# A nanobody against bacterial bleomycin resistance protein

The surface that this nanobody covers on bacterial bleomycin resistance protein is a largely nonpolar patch formed by two helices and nearby loops, bordered by a few acidic side chains. The structures and effects described here all come from computational prediction, and none has been checked in an experiment.

Target sequence: MVPELAVTDFAASWAFYVEAIGFKVRIRRENPDFAYLCYGQVQLMIEQVHEGGWLTAEMAYPLGRGINLQIDVPDIETLYSRLLRLSTPLFRPLRENCYDTGERVECQKEFLVQDPDGYLLRFCQPVG

Starting nanobody: QVQLQESGGGLVQAGGSLRLSCAKSGRTYNGYAIGWFRQAPGKEREFVAAINYSGTNTNYADSVKGRFTILRDKGMNTAYLQMNSLEPEDTAVYYCAAGWFLTRDPELYLFWGQGTQVTVSS

Predicted complex (target, then binder):
């Protein structure tokens, strides 16, 4: 599954996903501005809000209410530290969470951050 | 680490003009919207104008529409508020603020400048 996010300011979203986080660009298009982004196995599209787009309701901050997108990363500590140095507002600070899957207890480190439009991202790294 | 500094305030007669500047410094790769707010003595801070990161969208308080223009120059990390046809009621400390997105809500802005005084005399 590859979510496509309607963004209100494509340049701001580019600065967040590509420059700050480090998503790699697979496809870039214009008119409207669009990017297909990858971070490891995670794929994500961003597209400038434009006339003729499919809107389910009026767009009001924060966008994407009721969902969060989990993004597995290989080095969550380095990413977290970088976002802190860039003064990125966090939704939830880095912490380790453990849960019982029925077969074993699994732990992961995670933090949550909103992108410029309020779309909620959950960055995760398994611990053991 | 992101720091904002206003300049360009001062004393001006009614009907006159001023241009305020807001310089953003500090290391950041994040795009920011810029807002201008003002506060007169004994009053609550009120929204004046805002512009998104790319400069493609602006918003103005009704009290300043047609008289004030917000502009930005991303190459210099600077935003401007051009204030024309100033009235004594425009007298206030003017603050610039930076946040993720264009909004009228001051609580959603992340960084604030120190403010610059604008005084409009009759």
């Amino acid at each position: 599954m590859v979510p496509e996010l309607a963004v209100t300011d494509f340049a701001a979203s580019w600065a967040f996903y590509v420059e700050a986080i480090g998503f790699k660009v697979r496809i870039r298009r214009e008119n409207p501005d669009f990017a297909y982004l990858c971070y490891g196995q995670v794929q994500l599209m961003i597209e400038q809000v434009h006339e003729g787009g499919w809107l389910t309701a009026e767009m009001a901050y924060p966008l994407g209410r009721g969902i969060n997108l989990q993004i597995d990363v290989p080095d969550i500590e380095t990413l977290y530290s970088r976002l802190l140095r860039l003064s990125t507002p966090l939704f939830r600070p880095l912490r380790e969470n453990c849960y019982d899957t029925g077969e074993r207890v699994e732990c992961q480190k995670e933090f949550l951050v909103q992108d410029p439009d309020g779309y909620l991202l959950r960055f995760c790294q398994p611990v053991g | 680490q992101v720091q904002l500094q206003e300049s360009g305030g001062g004393l001006v007669q009614a009907g006159g003009s001023l241009r305020l500047s807001c310089a953003k410094s500090g290391r950041t790769y994040n795009g920011y919207a810029i807002g201008w707010f003002r506060q007169a003595p004994g009053k609550e801070r009120e929204f004046v104008a805002a512009i998104n990161y790319s400069g493609t969208n602006t918003n103005y308080a009704d009290s300043v529409k047609g008289r004030f223009t917000i502009l930005r120059d991303k190459g210099m990390n600077t935003a401007y508020l051009q204030m024309n046809s100033l009235e004594p009621e425009d007298t206030a400390v003017y603050y610039c603020a930076a946040g993720w997105f264009l909004t009228r809500d001051p609580e959603l802005y992340l960084f604030w400048g120190q403010g610059t005084q604008v005084t409009v005399s009759s």

Numbering runs sequentially along each chain and follows no antibody scheme. One target helix supplies A11, A12, A15, F16, E19 and A20, and the other supplies R85 and L86. Loops add D9, Y61, S87, T88, P89 and P116.

In the starting design, the binder's CDR2 holds target D9 through the backbones of Y53 and S54 and the S54 side chain, while the Y53 ring rests on target A11 and A12. In CDR3, W100 lies against target F16, T88, P89 and P116. Binder F101, L110 and F111 meet target Y61, P89 and S87, respectively.

Each step mutates the baseline, meaning the best design so far, and is compared with it.

## CDR1 and CDR3 at the helices and target Y61

Step 1 makes R27A in CDR1, and predicted binding is weaker. Binder R27 only grazes target R85 and L86, yet with alanine there the nanobody has no reliable modelled position on the target. Such light contacts do not explain the loss. The starting design remains the baseline.

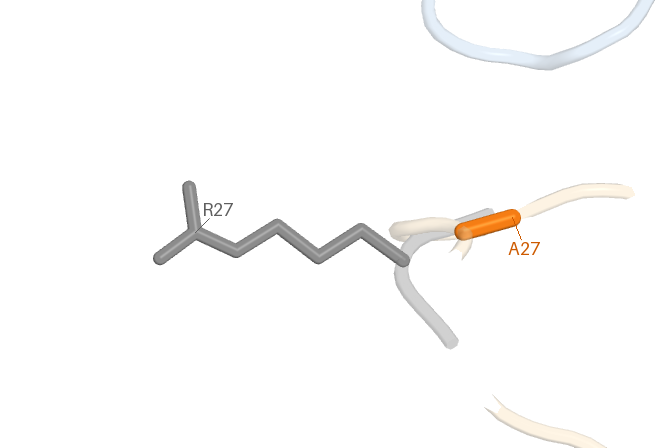
R27A has no target residue near enough to draw; in all close-ups the old side chain is gray, the new one orange and any target residues blue. Only one of the repeated predictions is pictured each time, with dashes for its possible hydrogen bonds; the text goes by what most predictions agree on, which may be fewer bonds.

Step 2 combines F101L and F111Y in CDR3, a pair predicted to impair binding. Beforehand, the two phenylalanines lean on target Y61 and S87, and afterwards the complex is too uncertain to describe. One mutation removes an aromatic ring and the other adds a hydroxyl, but this step cannot separate their effects. Neither is kept.

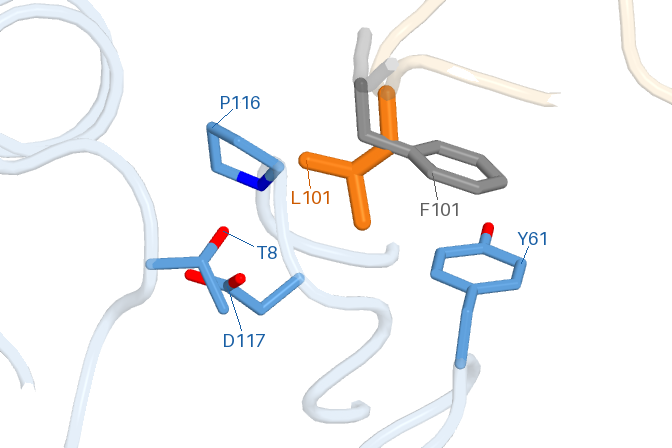
The F101L mutation of step 2, with target T8, Y61, P116 and D117.

In step 3, Y29L in CDR1 gives weaker predicted binding. The tyrosine sits loosely by target A15, A20 and L86, and the leucine variant cannot be placed with confidence. Leucine looks like a reasonable match for these nonpolar neighbors, so hydrophobic character alone appears insufficient in this design. Y29 stays.

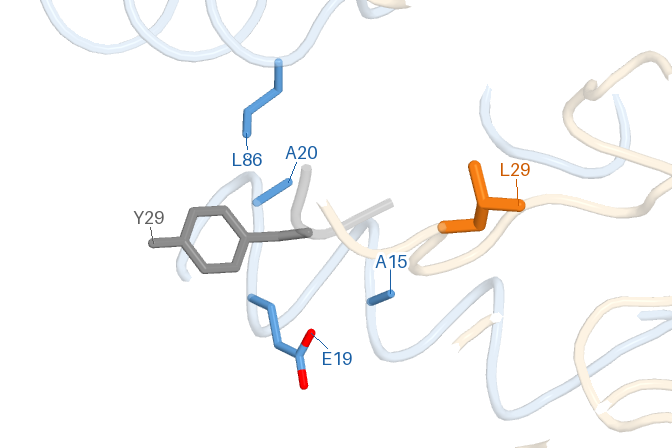
Y29L laid onto the earlier design's pose, with target A15, E19, A20 and L86.

Step 4 tries F101L alone, which is predicted to impair binding. The ring that lies against target Y61 is gone, and again no dependable binding arrangement emerges. Leucine is therefore harmful without F111Y, perhaps because its forked side chain fits this spot poorly. The effect of F111Y remains unknown, and the baseline is unchanged.

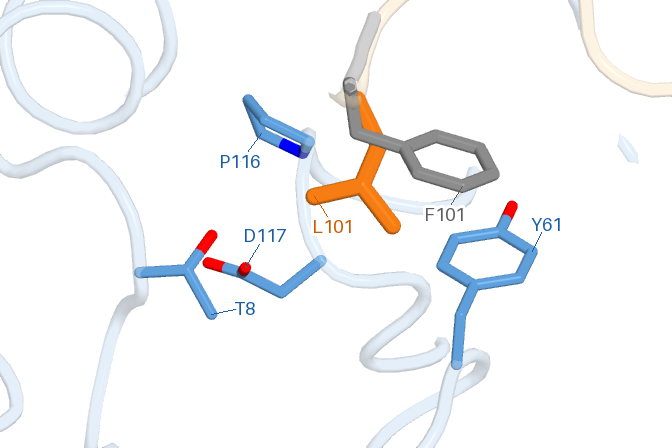
F101L on its own, beside target T8, Y61, P116 and D117.

Step 5 introduces N30R in CDR1, and predicted binding is stronger. The asparagine only brushes target A15, whereas the longer, positively charged arginine forms a salt bridge with target E19.

The neighboring binder residues also engage. T28 gains a hydrogen bond to the backbone of target L86, and Y29 gains one to the backbone of target A12 as well as a backbone-to-backbone bond with L86. A plausible reading is that the charge pair anchors CDR1 and lets it settle against both helices. N30R enters the baseline.

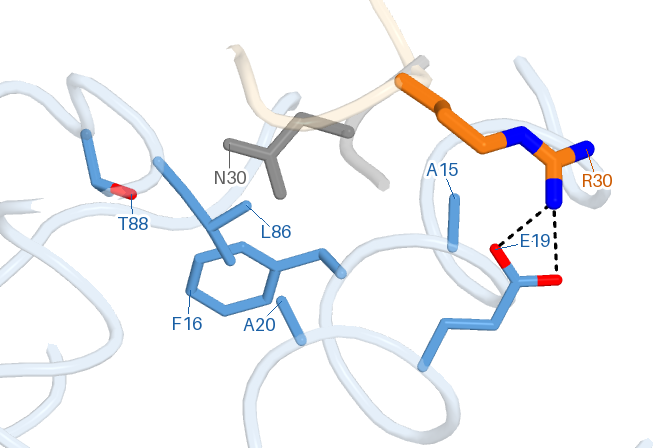
N30R among target A15, F16, E19, A20, L86 and T88.

Step 6 makes F101P, which is predicted to improve binding greatly. Proline rests against target Y61 as phenylalanine does, and elsewhere the hydrogen bond from binder T28 to target L86 disappears, so the contacts do not account for the gain.

Proline restricts the backbone and may hold CDR3 in a shape suited to binding while still offering Y61 a nonpolar surface. That would fit the result for leucine, which gives up the aromatic ring and adds no such restraint. The baseline now carries N30R and F101P.

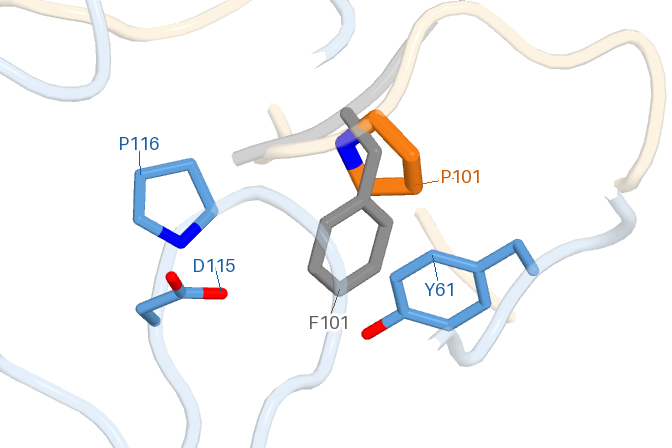
F101P with target Y61, D115 and P116.

## The edges at target S87 and D9

With T28I in step 7, predicted binding is weaker. Threonine and isoleucine both make only glancing contact with target L86 and S87. Losing the hydroxyl might matter in this version of CDR1, but the contacts give no clear cause. The mutation is not carried forward from this step.

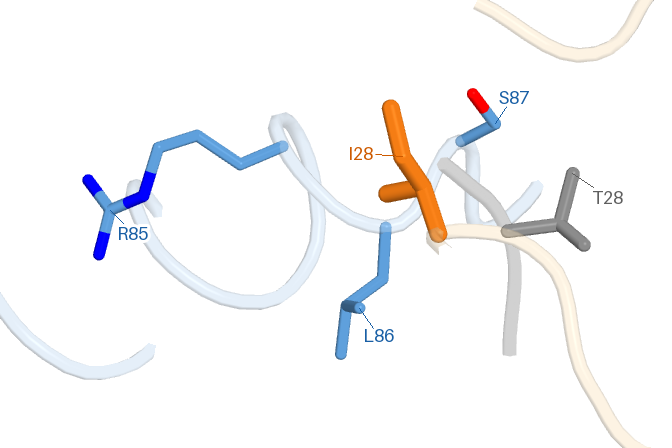
T28I next to target R85, L86 and S87.

Step 8 pairs R27D in CDR1 with Y53W in CDR2, and together they are predicted to impair binding. Binder position 27 goes from skimming target R85, L86 and S87 to making a backbone hydrogen bond with S87. Tryptophan at 53 preserves both the backbone bond to target D9 and the contact with A11 and A12.

No lost interaction stands out. The charge reversal, the bulkier ring or both could be responsible, and both mutations are dropped.

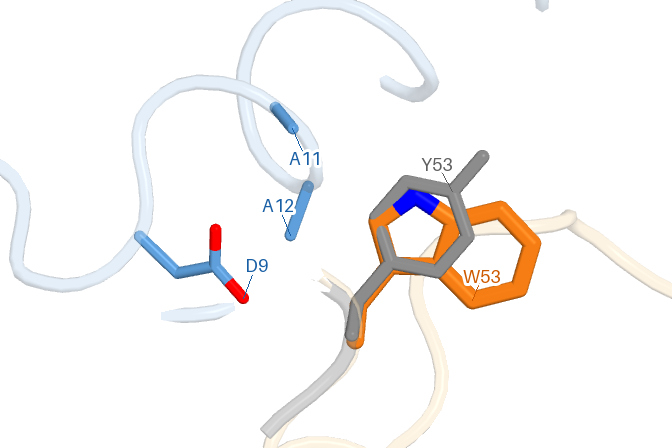
The Y53W mutation of step 8, with target D9, A11 and A12.

Step 9, T28S, leaves predicted binding about the same. Serine keeps the hydroxyl, loses a methyl group and stays just within reach of target L86 and S87, as threonine does. The methyl group seems to contribute little. The baseline retains T28.

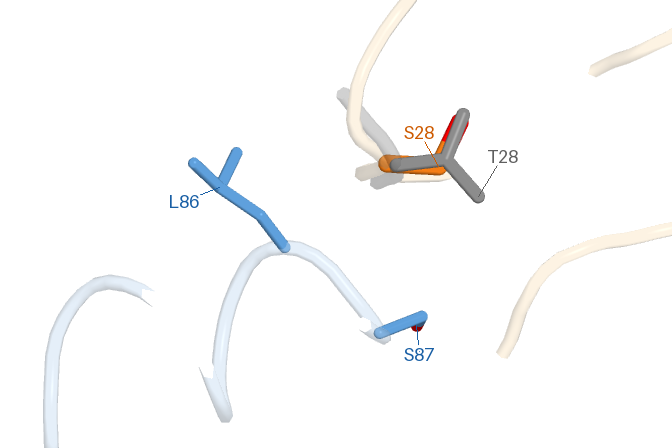
T28S beside target L86 and S87.

In step 10 the mutation is Y53I, and predicted binding is far weaker. The tyrosine covers target A11 and A12 while its backbone bonds to D9, but the isoleucine variant has no trustworthy placement. Alanines leave a fairly flat helix surface, which a broad ring probably covers better than a short, branched side chain. Y53 stays.

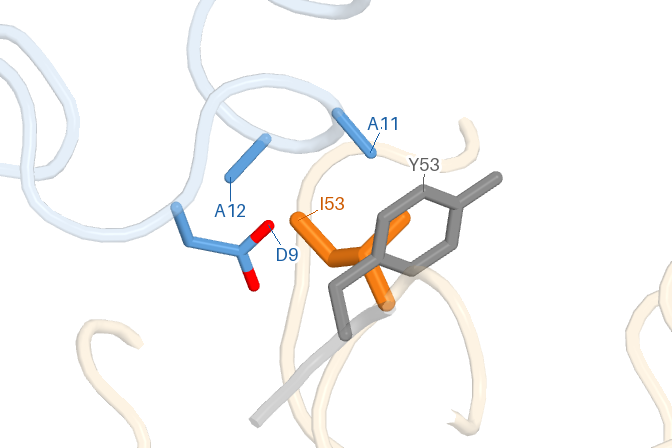
Y53I with target D9, A11 and A12.

Step 11 makes N52Q in CDR2 and is predicted to impair binding. In the baseline, binder N52 both touches target D9 and hydrogen bonds to it. Glutamine, one methylene longer, still touches D9 but bonds to the backbone of target T8 instead. Binder T28 also regains its bond to the backbone of target L86.

The shorter amide appears to have the better reach for D9, and the replacement bonds do not seem to compensate. N52 is retained.

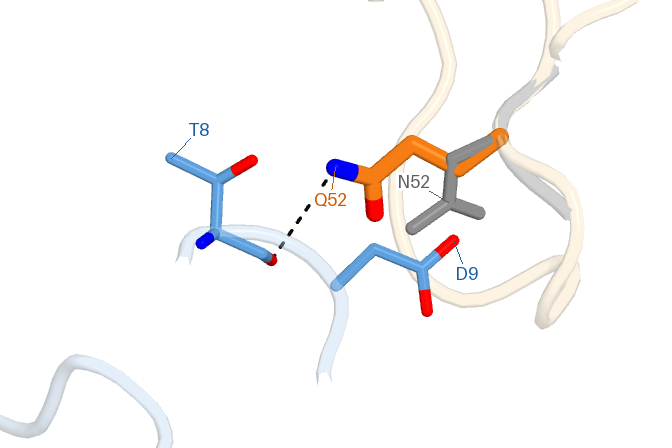
N52Q alongside target T8 and D9.

## CDR1 and CDR2 along the helical face

Step 12 combines T28I and Y29I, and predicted binding is stronger. Binder position 28 stays peripheral, with light contact to target L86 and no longer to S87. At position 29, tyrosine lies against target A15, F16 and P116 and bonds to the backbone of A12. Isoleucine gives up that bond and nestles against F16, A20 and L86, keeping the backbone-to-backbone bond with L86. Binder W100 loses contact with target T88 and P89.

Since T28I alone is unfavorable on the same baseline, the gain probably depends on Y29I, either by itself or in concert with I28. Isoleucine may fit well into the nonpolar space between the helices. Leucine in step 3 differs both in shape and in the surrounding sequence, so the contrast cannot be put down to branching alone. Both mutations join the baseline.

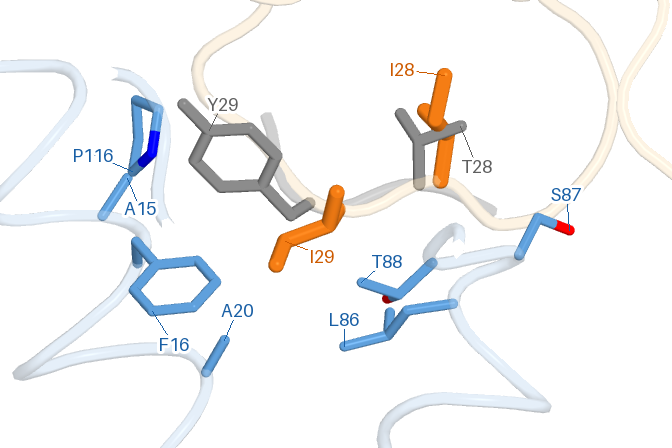
Y29I and T28I with target A15, F16, A20, L86, S87, T88 and P116.

After I34M in step 13, predicted binding is essentially unchanged. Neither side chain at this CDR1 position makes a persistent contact with the target, which may be why the swap is tolerated. Binder N52 picks up a packing contact with target D9, to no evident benefit. The baseline keeps I34.

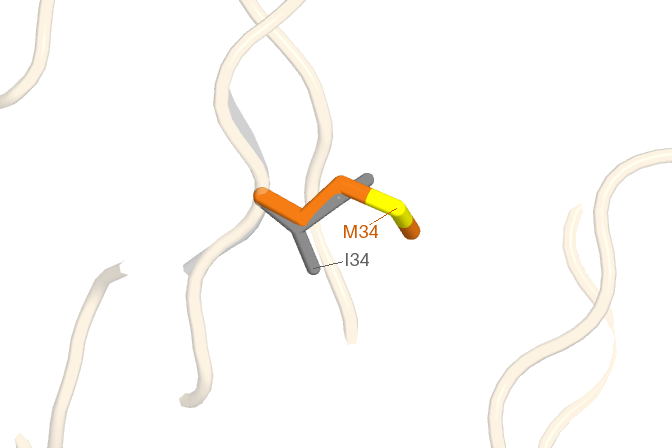
I34M, with no target residue close enough to show.

Step 14 introduces Y53S, which is predicted to impair binding severely. Serine keeps the backbone bond to target D9 and adds a side-chain bond to it, but no longer covers A11 and A12. Its binder neighbor S54 loses both bonds to D9. New contacts from binder I29 to target A15 and from binder N52 to D9 do not make up the difference.

Together with Y53I, this suggests that the ring matters for covering the helix and perhaps for positioning CDR2 around D9. The mutation is discarded.

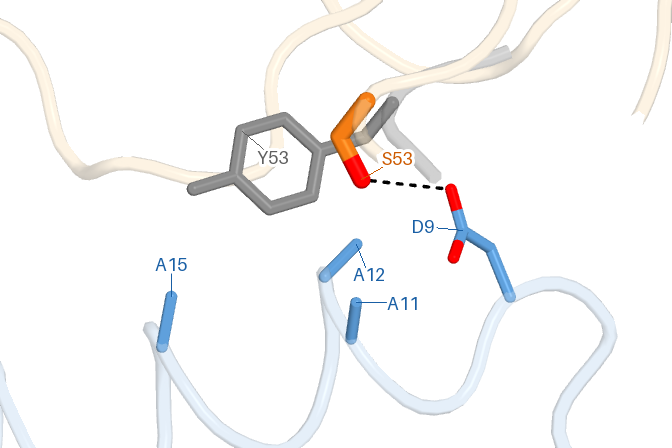
Y53S with target D9, A11, A12 and A15.

Step 15 makes Y32L in CDR1, with no appreciable change in predicted binding. The tyrosine has marginal contact with target S87 and P89, while leucine has no consistent partner on the target. Binder I29 gains contact with target T88. The ring at 32 appears to add little, and the baseline stays as it is.

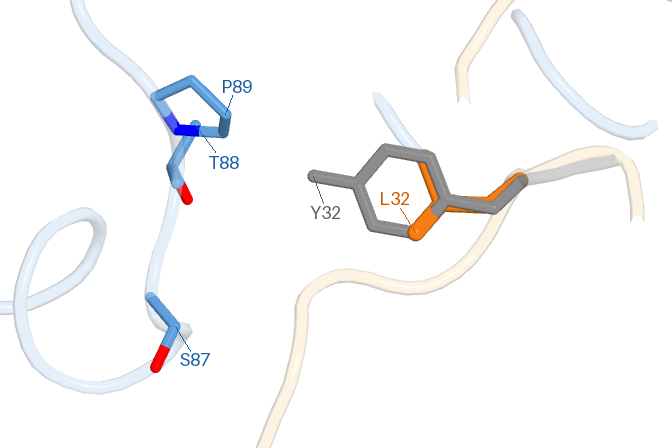
Y32L near target S87, T88 and P89.

## The whole interface

The best design overall is the one from step 12. It carries T28I, Y29I, N30R and F101P, its predicted binding is far stronger than that of the starting design, and its interface is modelled with confidence.

Final nanobody: QVQLQESGGGLVQAGGSLRLSCAKSGRIIRGYAIGWFRQAPGKEREFVAAINYSGTNTNYADSVKGRFTILRDKGMNTAYLQMNSLEPEDTAVYYCAAGWPLTRDPELYLFWGQGTQVTVSS

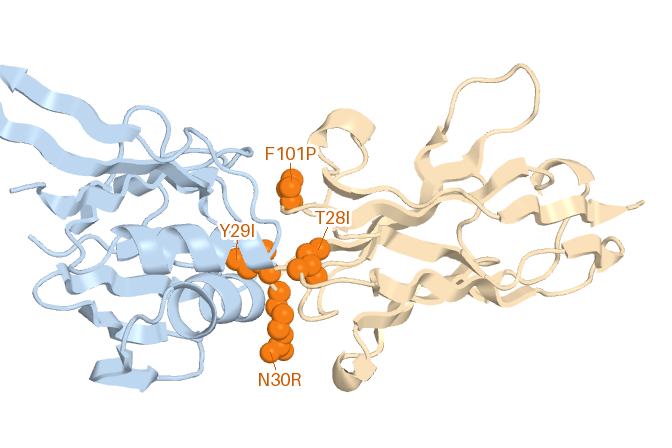
The final complex, with the target pale blue, the binder pale orange and the side chains that differ from the start as orange spheres.

In CDR1, the predictions favor a long, positively charged side chain at 30 to pair with target E19, and isoleucine at 29 against target F16, A20 and L86, tested only alongside I28. Backbone bonds from binder I29 to target L86 and from binder R27 to target S87 secure this loop.

In CDR2, they favor keeping N52, Y53 and S54. The two short polar residues bond to target D9, and the tyrosine ring covers target A11 and A12.

In CDR3, proline is the preferred residue of those tried at 101, where it meets target Y61 together with binder L108. Binder W100 on target F16 and P116, L110 on target P89, and F111 and framework V2 on target S87 complete the interface, although none of these supporting residues is varied alone.

The predictions argue most strongly against replacing the ring at binder position 53 with a small or branched side chain. They also disfavor a longer amide at 52, leucine at 29 or 101, alanine at 27, T28I alone and the R27D and Y53W pair. The peripheral swaps T28S, Y32L and I34M make little difference. Extra hydrogen bonds are no guarantee of stronger predicted binding, especially when they displace existing bonds to target D9.